Designing a minibinder against ATPase AAA from Halococcus thailandensis

Target sequence: MLRTGRFSEKIEVPPPAADTRIALFDAHLSAPVDGIDPEAIGARTDGFVASDMANVAERSARKAMQRAKSETGSGEVTQQDVMEAVSEVDSGQ

Starting binder: SDAERERYGLGDPAKRRAALERALRMLDIHYRNNRAPPPKSNLLRSAVRAARAILAAEGIDVDVDVDAITEDDYRRLRRLGRRVLAQ

A model of the two together, with the target as the first chain:
């Protein structure tokens, strides 16, 4: 039997707005970046929730790290890294 | 440096303007949602570095610590950056 005393709020929470999604991405990004366009992130992530934005940031950093390991790159996250990560999260991998 | 010039397009007015617009956009997004940036925001640090470099190329030296950006720093960068973009 579910306890009726446990708080169960029926408030419908919309997905975060574009600026909030960009801030969530930034908060979870652990790697330096090279010329990221925040409007492109916002435009491509409609409907993404906080965990999706964290996943995008994590994947972006991984791509930059993989490139640094196999190339003479700086290890900085590029716009292409971010857009590829968005596509992966959007498609379920 | 040569890497900095290429990264921010310092020798190309159109690329330089676009890079400044992106940097100011990131500053606006961050400060619209927060009054003080988190210390480890890589997007904010990158945006501040870009704005500072581009403003310096315009002859405007802004003394800002990218690891300790204040609200006053944000306001100065925004004001000066917008002035450059209005030229």

All structures and binding changes here are computed predictions, not laboratory measurements.

I'm tempted to drop the binder mutant Tyr74Arg from the panel. Would that mean missing a better binder?

Result: Yes, it is predicted to bind better and becomes the parent sequence, the basis for further edits. Neither side chain at this fourth-helix position makes lasting contact with the target, so the contacts do not explain the gain.

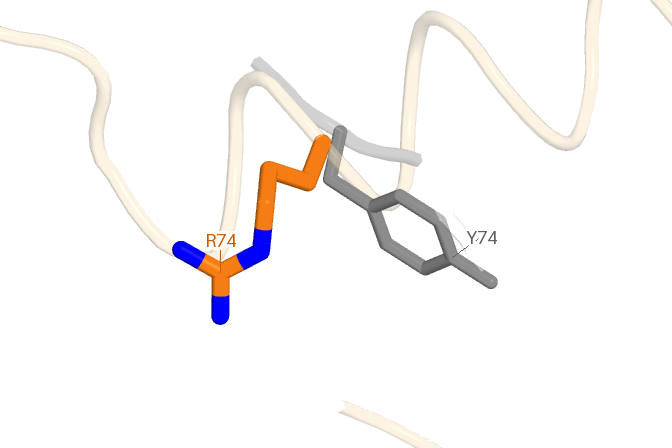
Tyr74Arg, with no target residue near enough to draw; close-ups show the old side chain in gray, the new in orange and target residues in blue. Each close-up shows one of several predicted models, with close polar atoms joined by dashes; the text goes by what most predictions agree on, which may be fewer bonds.

Explain what Arg25Ala + Asn42Pro + Ile60Glu does to binding.

Result: It enhances predicted binding, and all three edits are kept. At the start of the binder's third helix, Asn42 hydrogen-bonds to the backbone of target Leu29 and Ala31, whereas Pro42 rests against those residues and Asp26. Proline often suits a helix's first turn and may steady this one, where binder Leu44 gains a backbone hydrogen bond to target Asp26, although binder Ser41 loses its own bond to that residue. In the second helix, Ala25 gives up a salt bridge to target Glu39, while loop position 60 stays off the interface. No single edit can take the credit.

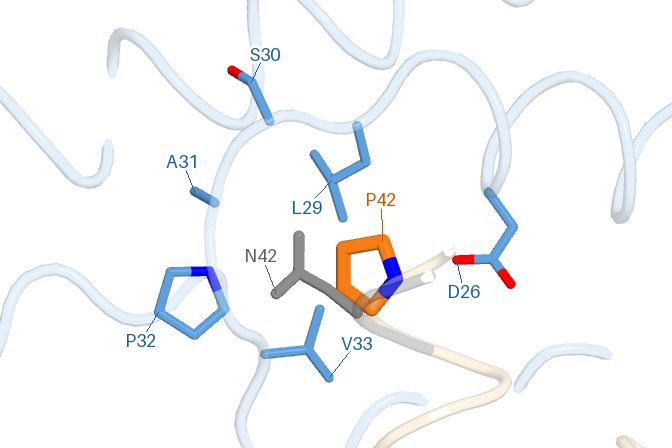
Asn42Pro beside target Asp26, Leu29, Ala31 and Pro32.

Does Leu27Ile + Pro42Leu + Leu43Tyr enhance binding to the target?

Result: No, it reduces predicted binding, and the parent sequence stays. Binder Leu43, in the third helix, nestles against target Phe25, Asp26, Val33 and Ile36. Tyrosine keeps these partners, reaches target Pro38 and hydrogen-bonds to the Ile36 backbone, so extra contacts need not mean a better design. Leu42 still touches the target loop, and position 27 has no lasting contact. The ring's bulk or the loss of proline's rigidity could be responsible.

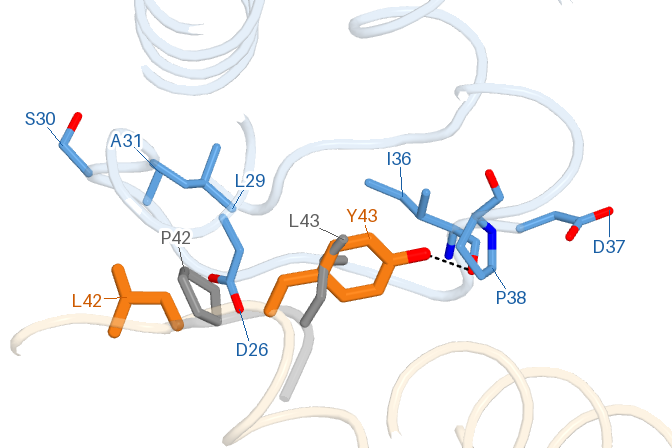
Leu43Tyr and Pro42Leu with target Asp26, Leu29, Ala31, Ile36 and Pro38.

Would skipping Met26Phe + Asn33Tyr + Leu43Ser mean missing a better binder?

Result: No, drop it; predicted binding falls sharply, and the binder cannot be placed reliably. In the parent sequence's second helix, Met26 lies against target Ile22, Asp26 and Pro38, and Asn33 hydrogen-bonds to target Thr20. Aromatic rings may crowd these sites, while serine is probably too small and polar to replace Leu43. The three effects cannot be separated.

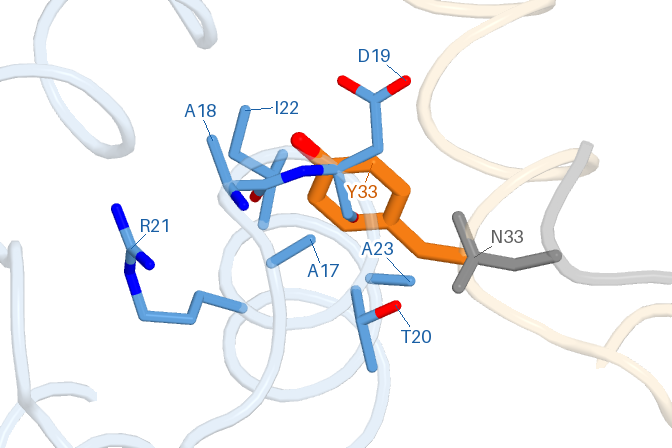
Asn33Tyr, overlaid on the parent pose, near target Asp19, Thr20 and Ala23.

What does Met26Phe + Ser41Asn + Pro42Leu do to binding?

Result: It severely impairs predicted binding, leaving no trustworthy docking. Binder Ser41, in the loop before the third helix, only grazes target Asp26 in the parent sequence. Enlarging it and removing the adjacent proline may distort this turn. Phe26 again appears in a poor mutant, but with other edits that could be to blame.

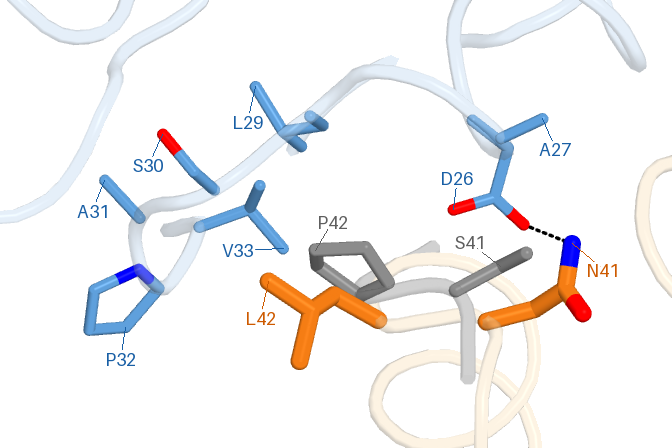
Pro42Leu and Ser41Asn with target Asp26, Leu29 and Ala31.

Does Ser41Asp improve binding?

Result: No, predicted binding is far weaker, with no dependable pose. This lone edit shows that a light contact can mark a sensitive position. It would put a negative charge beside target Asp26, so repulsion is a likely cause.

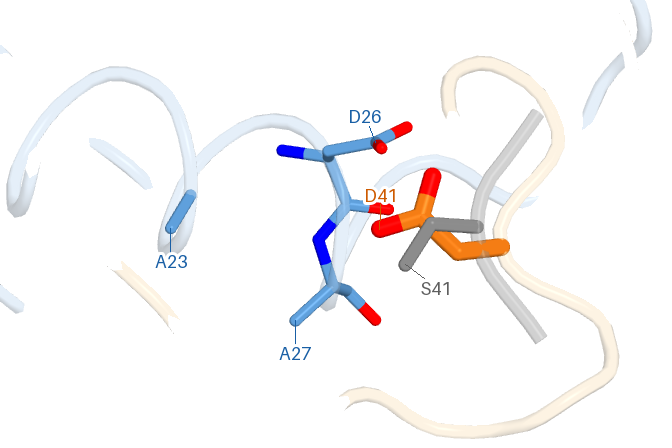
Ser41Asp, overlaid on the parent pose, near target Ala23, Asp26 and Ala27.

If I leave Leu43Glu off the panel, do I miss a better binder?

Result: No, predicted binding declines steeply and the pose becomes uncertain. Here the change at binder position 43 stands alone. Leucine covers the nonpolar side chains of target Phe25, Val33 and Ile36, and glutamate would presumably have to bury a charge among them, close to the like charge of target Asp26.

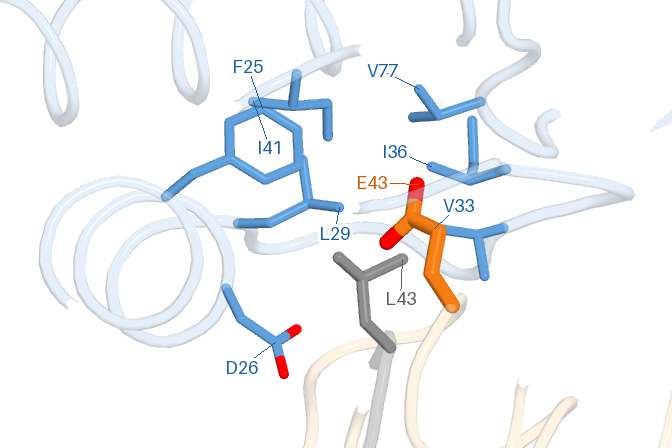
Leu43Glu, overlaid on the parent pose, among target Phe25, Asp26, Val33 and Ile36.

Explain how Glu4Asp + His30Ser + Glu58Asp affects binding.

Result: It enhances predicted binding, and this mutant becomes the parent sequence. His30, in the binder's second helix, touches target Ala23 and hydrogen-bonds to target Asp26; the shorter serine does neither. Positions 4 and 58, in the first and third helices, stay off the interface, while binder Ala25 settles against target Glu39. The histidine's bond is evidently dispensable, but the contacts offer no clear reason for the gain.

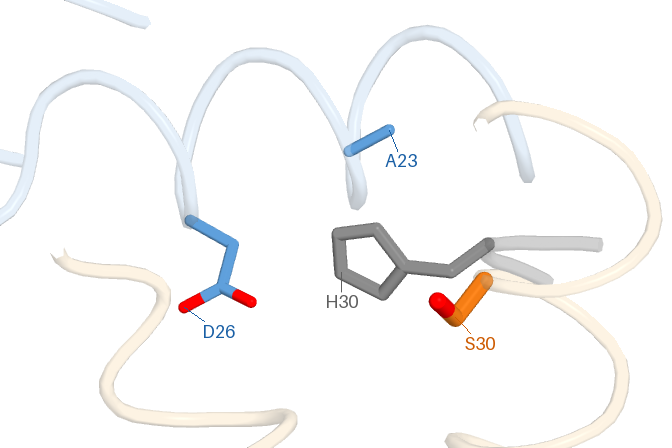
His30Ser with target Ala23 and Asp26.

Does Leu24Val + Pro38Asn enhance binding?

Result: Yes, predicted binding improves, and both edits are carried forward. In a binder loop, Pro38 touches target Ala27, a contact that asparagine loses. Position 24, in the second helix, has no lasting contact either way. Binder Asn33 switches its hydrogen bond from target Thr20 to the backbone of Asp19, and binder Met26 leaves target Asp26. A small repositioning may help, though neither edit is isolated.

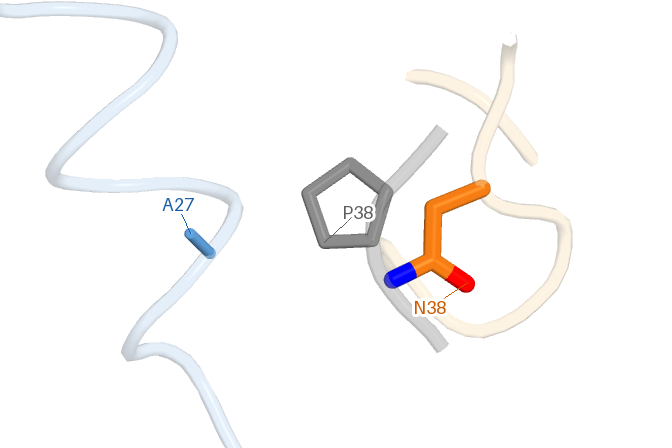
Pro38Asn with target Ala27.

I'm tempted to drop Arg7Lys + Arg22Asn + Leu43Asn. Would I lose a better binder?

Result: No, predicted binding is much poorer, with no reliable placement. In the parent sequence, first-helix Arg7 forms salt bridges with target Asp34 and Glu76, and second-helix Arg22 lies along target Gly35 and Asp37. Lysine keeps the charge with less reach, while Asn22 removes a positive charge near an acidic loop. Asn43 brings a polar amide to the hydrophobic patch, which might alone be enough.

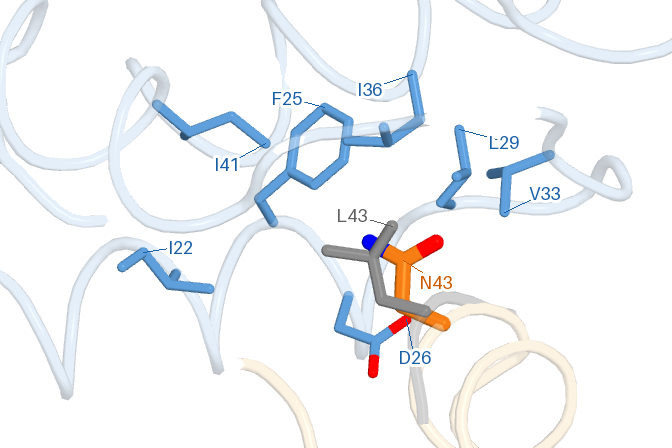
Leu43Asn, overlaid on the parent pose, among target Phe25, Val33 and Ile36.

What effect does Ser41Gly + Leu43Gln + Ser46Thr have on binding?

Result: It greatly impairs predicted binding, and no convincing complex emerges. In the parent sequence, Ser41 now rests on target Asp26, and third-helix Ser46 just brushes target Val33. Glycine may loosen the turn, but Gln43 is a strong suspect, since it too replaces the leucine with a polar group.

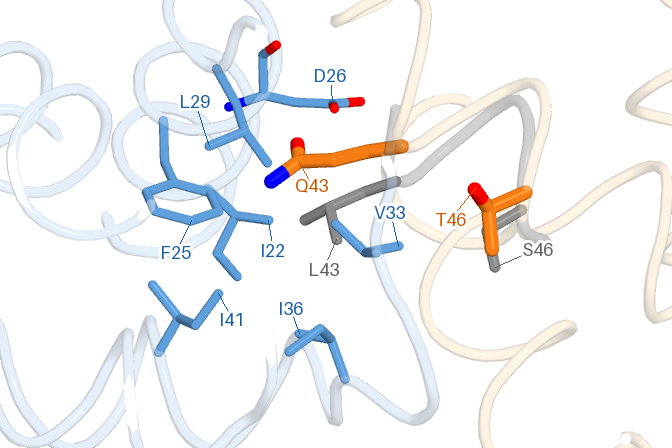
Leu43Gln and Ser46Thr, overlaid on the parent pose, with target Phe25, Val33 and Ile36.

Does Arg35Phe + Pro42Leu strengthen binding?

Result: No, it reduces predicted binding and is set aside. Binder loop residue Arg35 has no lasting contact, whereas phenylalanine reaches target Ala23. Leu42 keeps proline's contacts with target Leu29 and Ala31 and forms a backbone hydrogen bond to Asp26. However, binder Leu44 loses its backbone bond to that aspartate, and binder Met26 loses target Ile22. This fits the idea that proline helps position the helix, although Phe35 may share the blame.

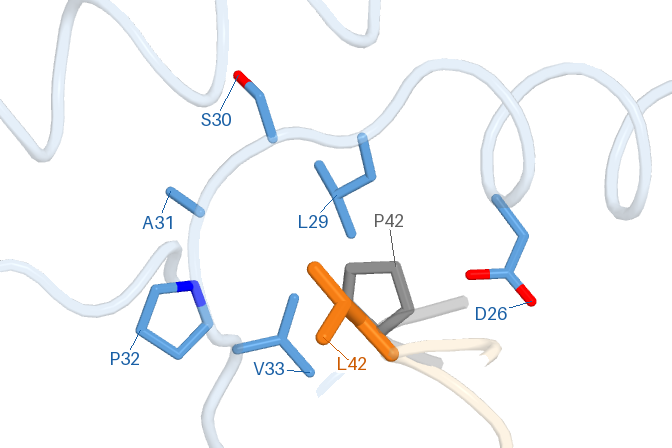
Pro42Leu with target Asp26, Leu29 and Ala31.

Would omitting Leu27Ile + Arg35Glu + Ser41Asp mean missing a better binder?

Result: No, predicted binding drops heavily, and the pose is unresolved. Binder Leu27 and Arg35 have no lasting target contacts to lose, though Glu35 adds negative charge against an acidic surface. Ser41Asp was very damaging alone, so its closeness to target Asp26 could account for this outcome.

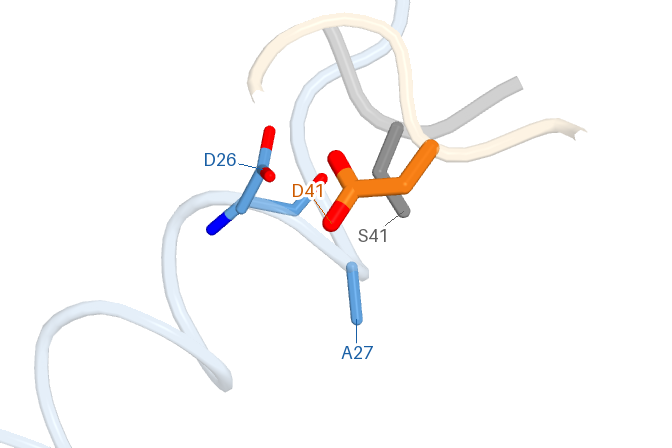
Ser41Asp, overlaid on the parent pose, beside target Asp26 and Ala27.

Explain what Arg7Asp + Pro42Leu + Leu43Lys does to binding.

Result: It strongly impairs predicted binding, with no credible docking. Asp7 reverses the charge that pairs with target Asp34 and Glu76, Leu42 removes the proline, and Lys43 brings a charge to the hydrophobic patch. Lysine might seem a match for target Asp26, but any such attraction does not rescue this combination.

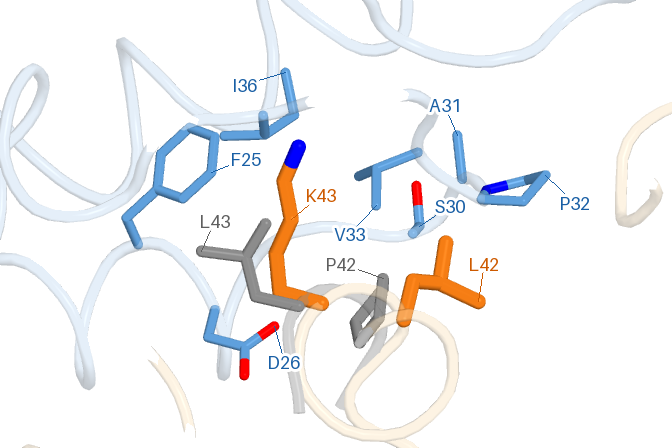
Leu43Lys and Pro42Leu, overlaid on the parent pose, with target Phe25, Asp26, Ala31 and Val33.

Does Arg35Thr + Ser41Gln + Leu43Gln enhance binding?

Result: No, predicted binding is far weaker and the placement is unreliable. Binder Arg35 has no lasting contact to give up, so the glutamines are likelier causes. One may crowd target Asp26, and the other probably covers target Phe25, Val33 and Ile36 poorly.

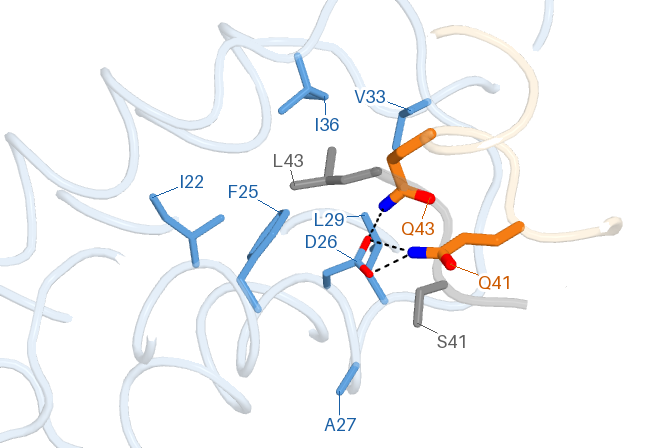
Leu43Gln and Ser41Gln with target Phe25, Asp26, Val33 and Ile36.

If I drop Arg7Tyr + Pro42Ala + Leu44Ile, am I missing a better binder?

Result: No, predicted binding declines sharply, although the binder still docks. Tyr7 trades two salt bridges for hydrogen bonds to target Asp34 and the Gly35 backbone. Ala42 only skims the surface that proline covers, Ile44 loses the backbone bond to target Asp26, and binder Leu43 slips off target Val33. Lost charge pairing and a looser helix start may both contribute.

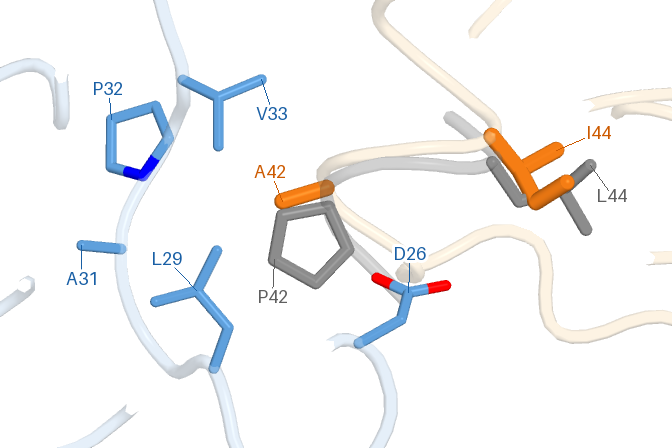
Pro42Ala and Leu44Ile with target Asp26, Leu29, Ala31 and Val33.

The best design overall combines Glu4Asp + Leu24Val + Arg25Ala + His30Ser + Pro38Asn + Asn42Pro + Glu58Asp + Ile60Glu + Tyr74Arg. It is predicted to bind far better than the starting binder, with a confidently modelled interface.

Final sequence: SDADRERYGLGDPAKRRAALERAVAMLDISYRNNRAPNPKSPLLRSAVRAARAILAADGEDVDVDVDAITEDDRRRLRRLGRRVLAQ

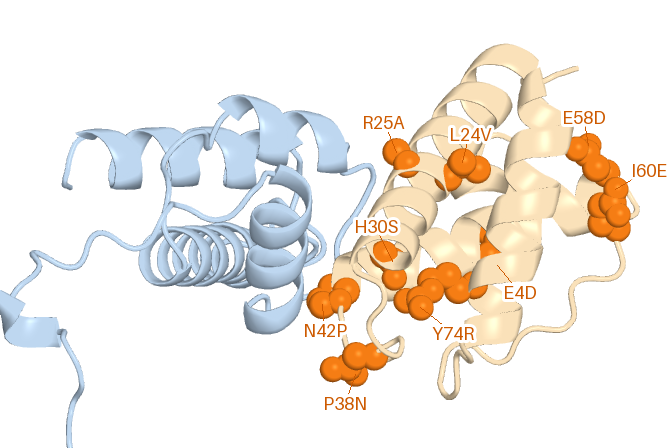
The final complex, with the target in pale blue, the binder in pale orange and side chains that differ from the start as orange spheres.

The predictions favor an interface centered on the start of the binder's third helix. Leucine at 43 covers target Phe25, Val33 and Ile36, proline at 42 meets target Leu29 and Ala31, and the backbones of 43 and 44 hydrogen-bond to target Asp26, with a small, neutral serine alongside at 41. In the second helix, nonpolar Met26 and Ile29 cover target Ile22 and Pro38, and Asn33 bonds to the target Asp19 backbone. Binder arginines meet the target's acidic residues: Arg7 at Asp34 and Glu76, Arg22 at Asp37, and Arg32 at Asp19. These second-helix and arginine contacts persist in the best design, but none was tested singly.

The predictions argue most clearly against acidic side chains at binder positions 41 and 43. From combined edits, they also disfavor other polar residues or tyrosine at 43, phenylalanine at 26, and replacing Arg7, Ser41 or Pro42.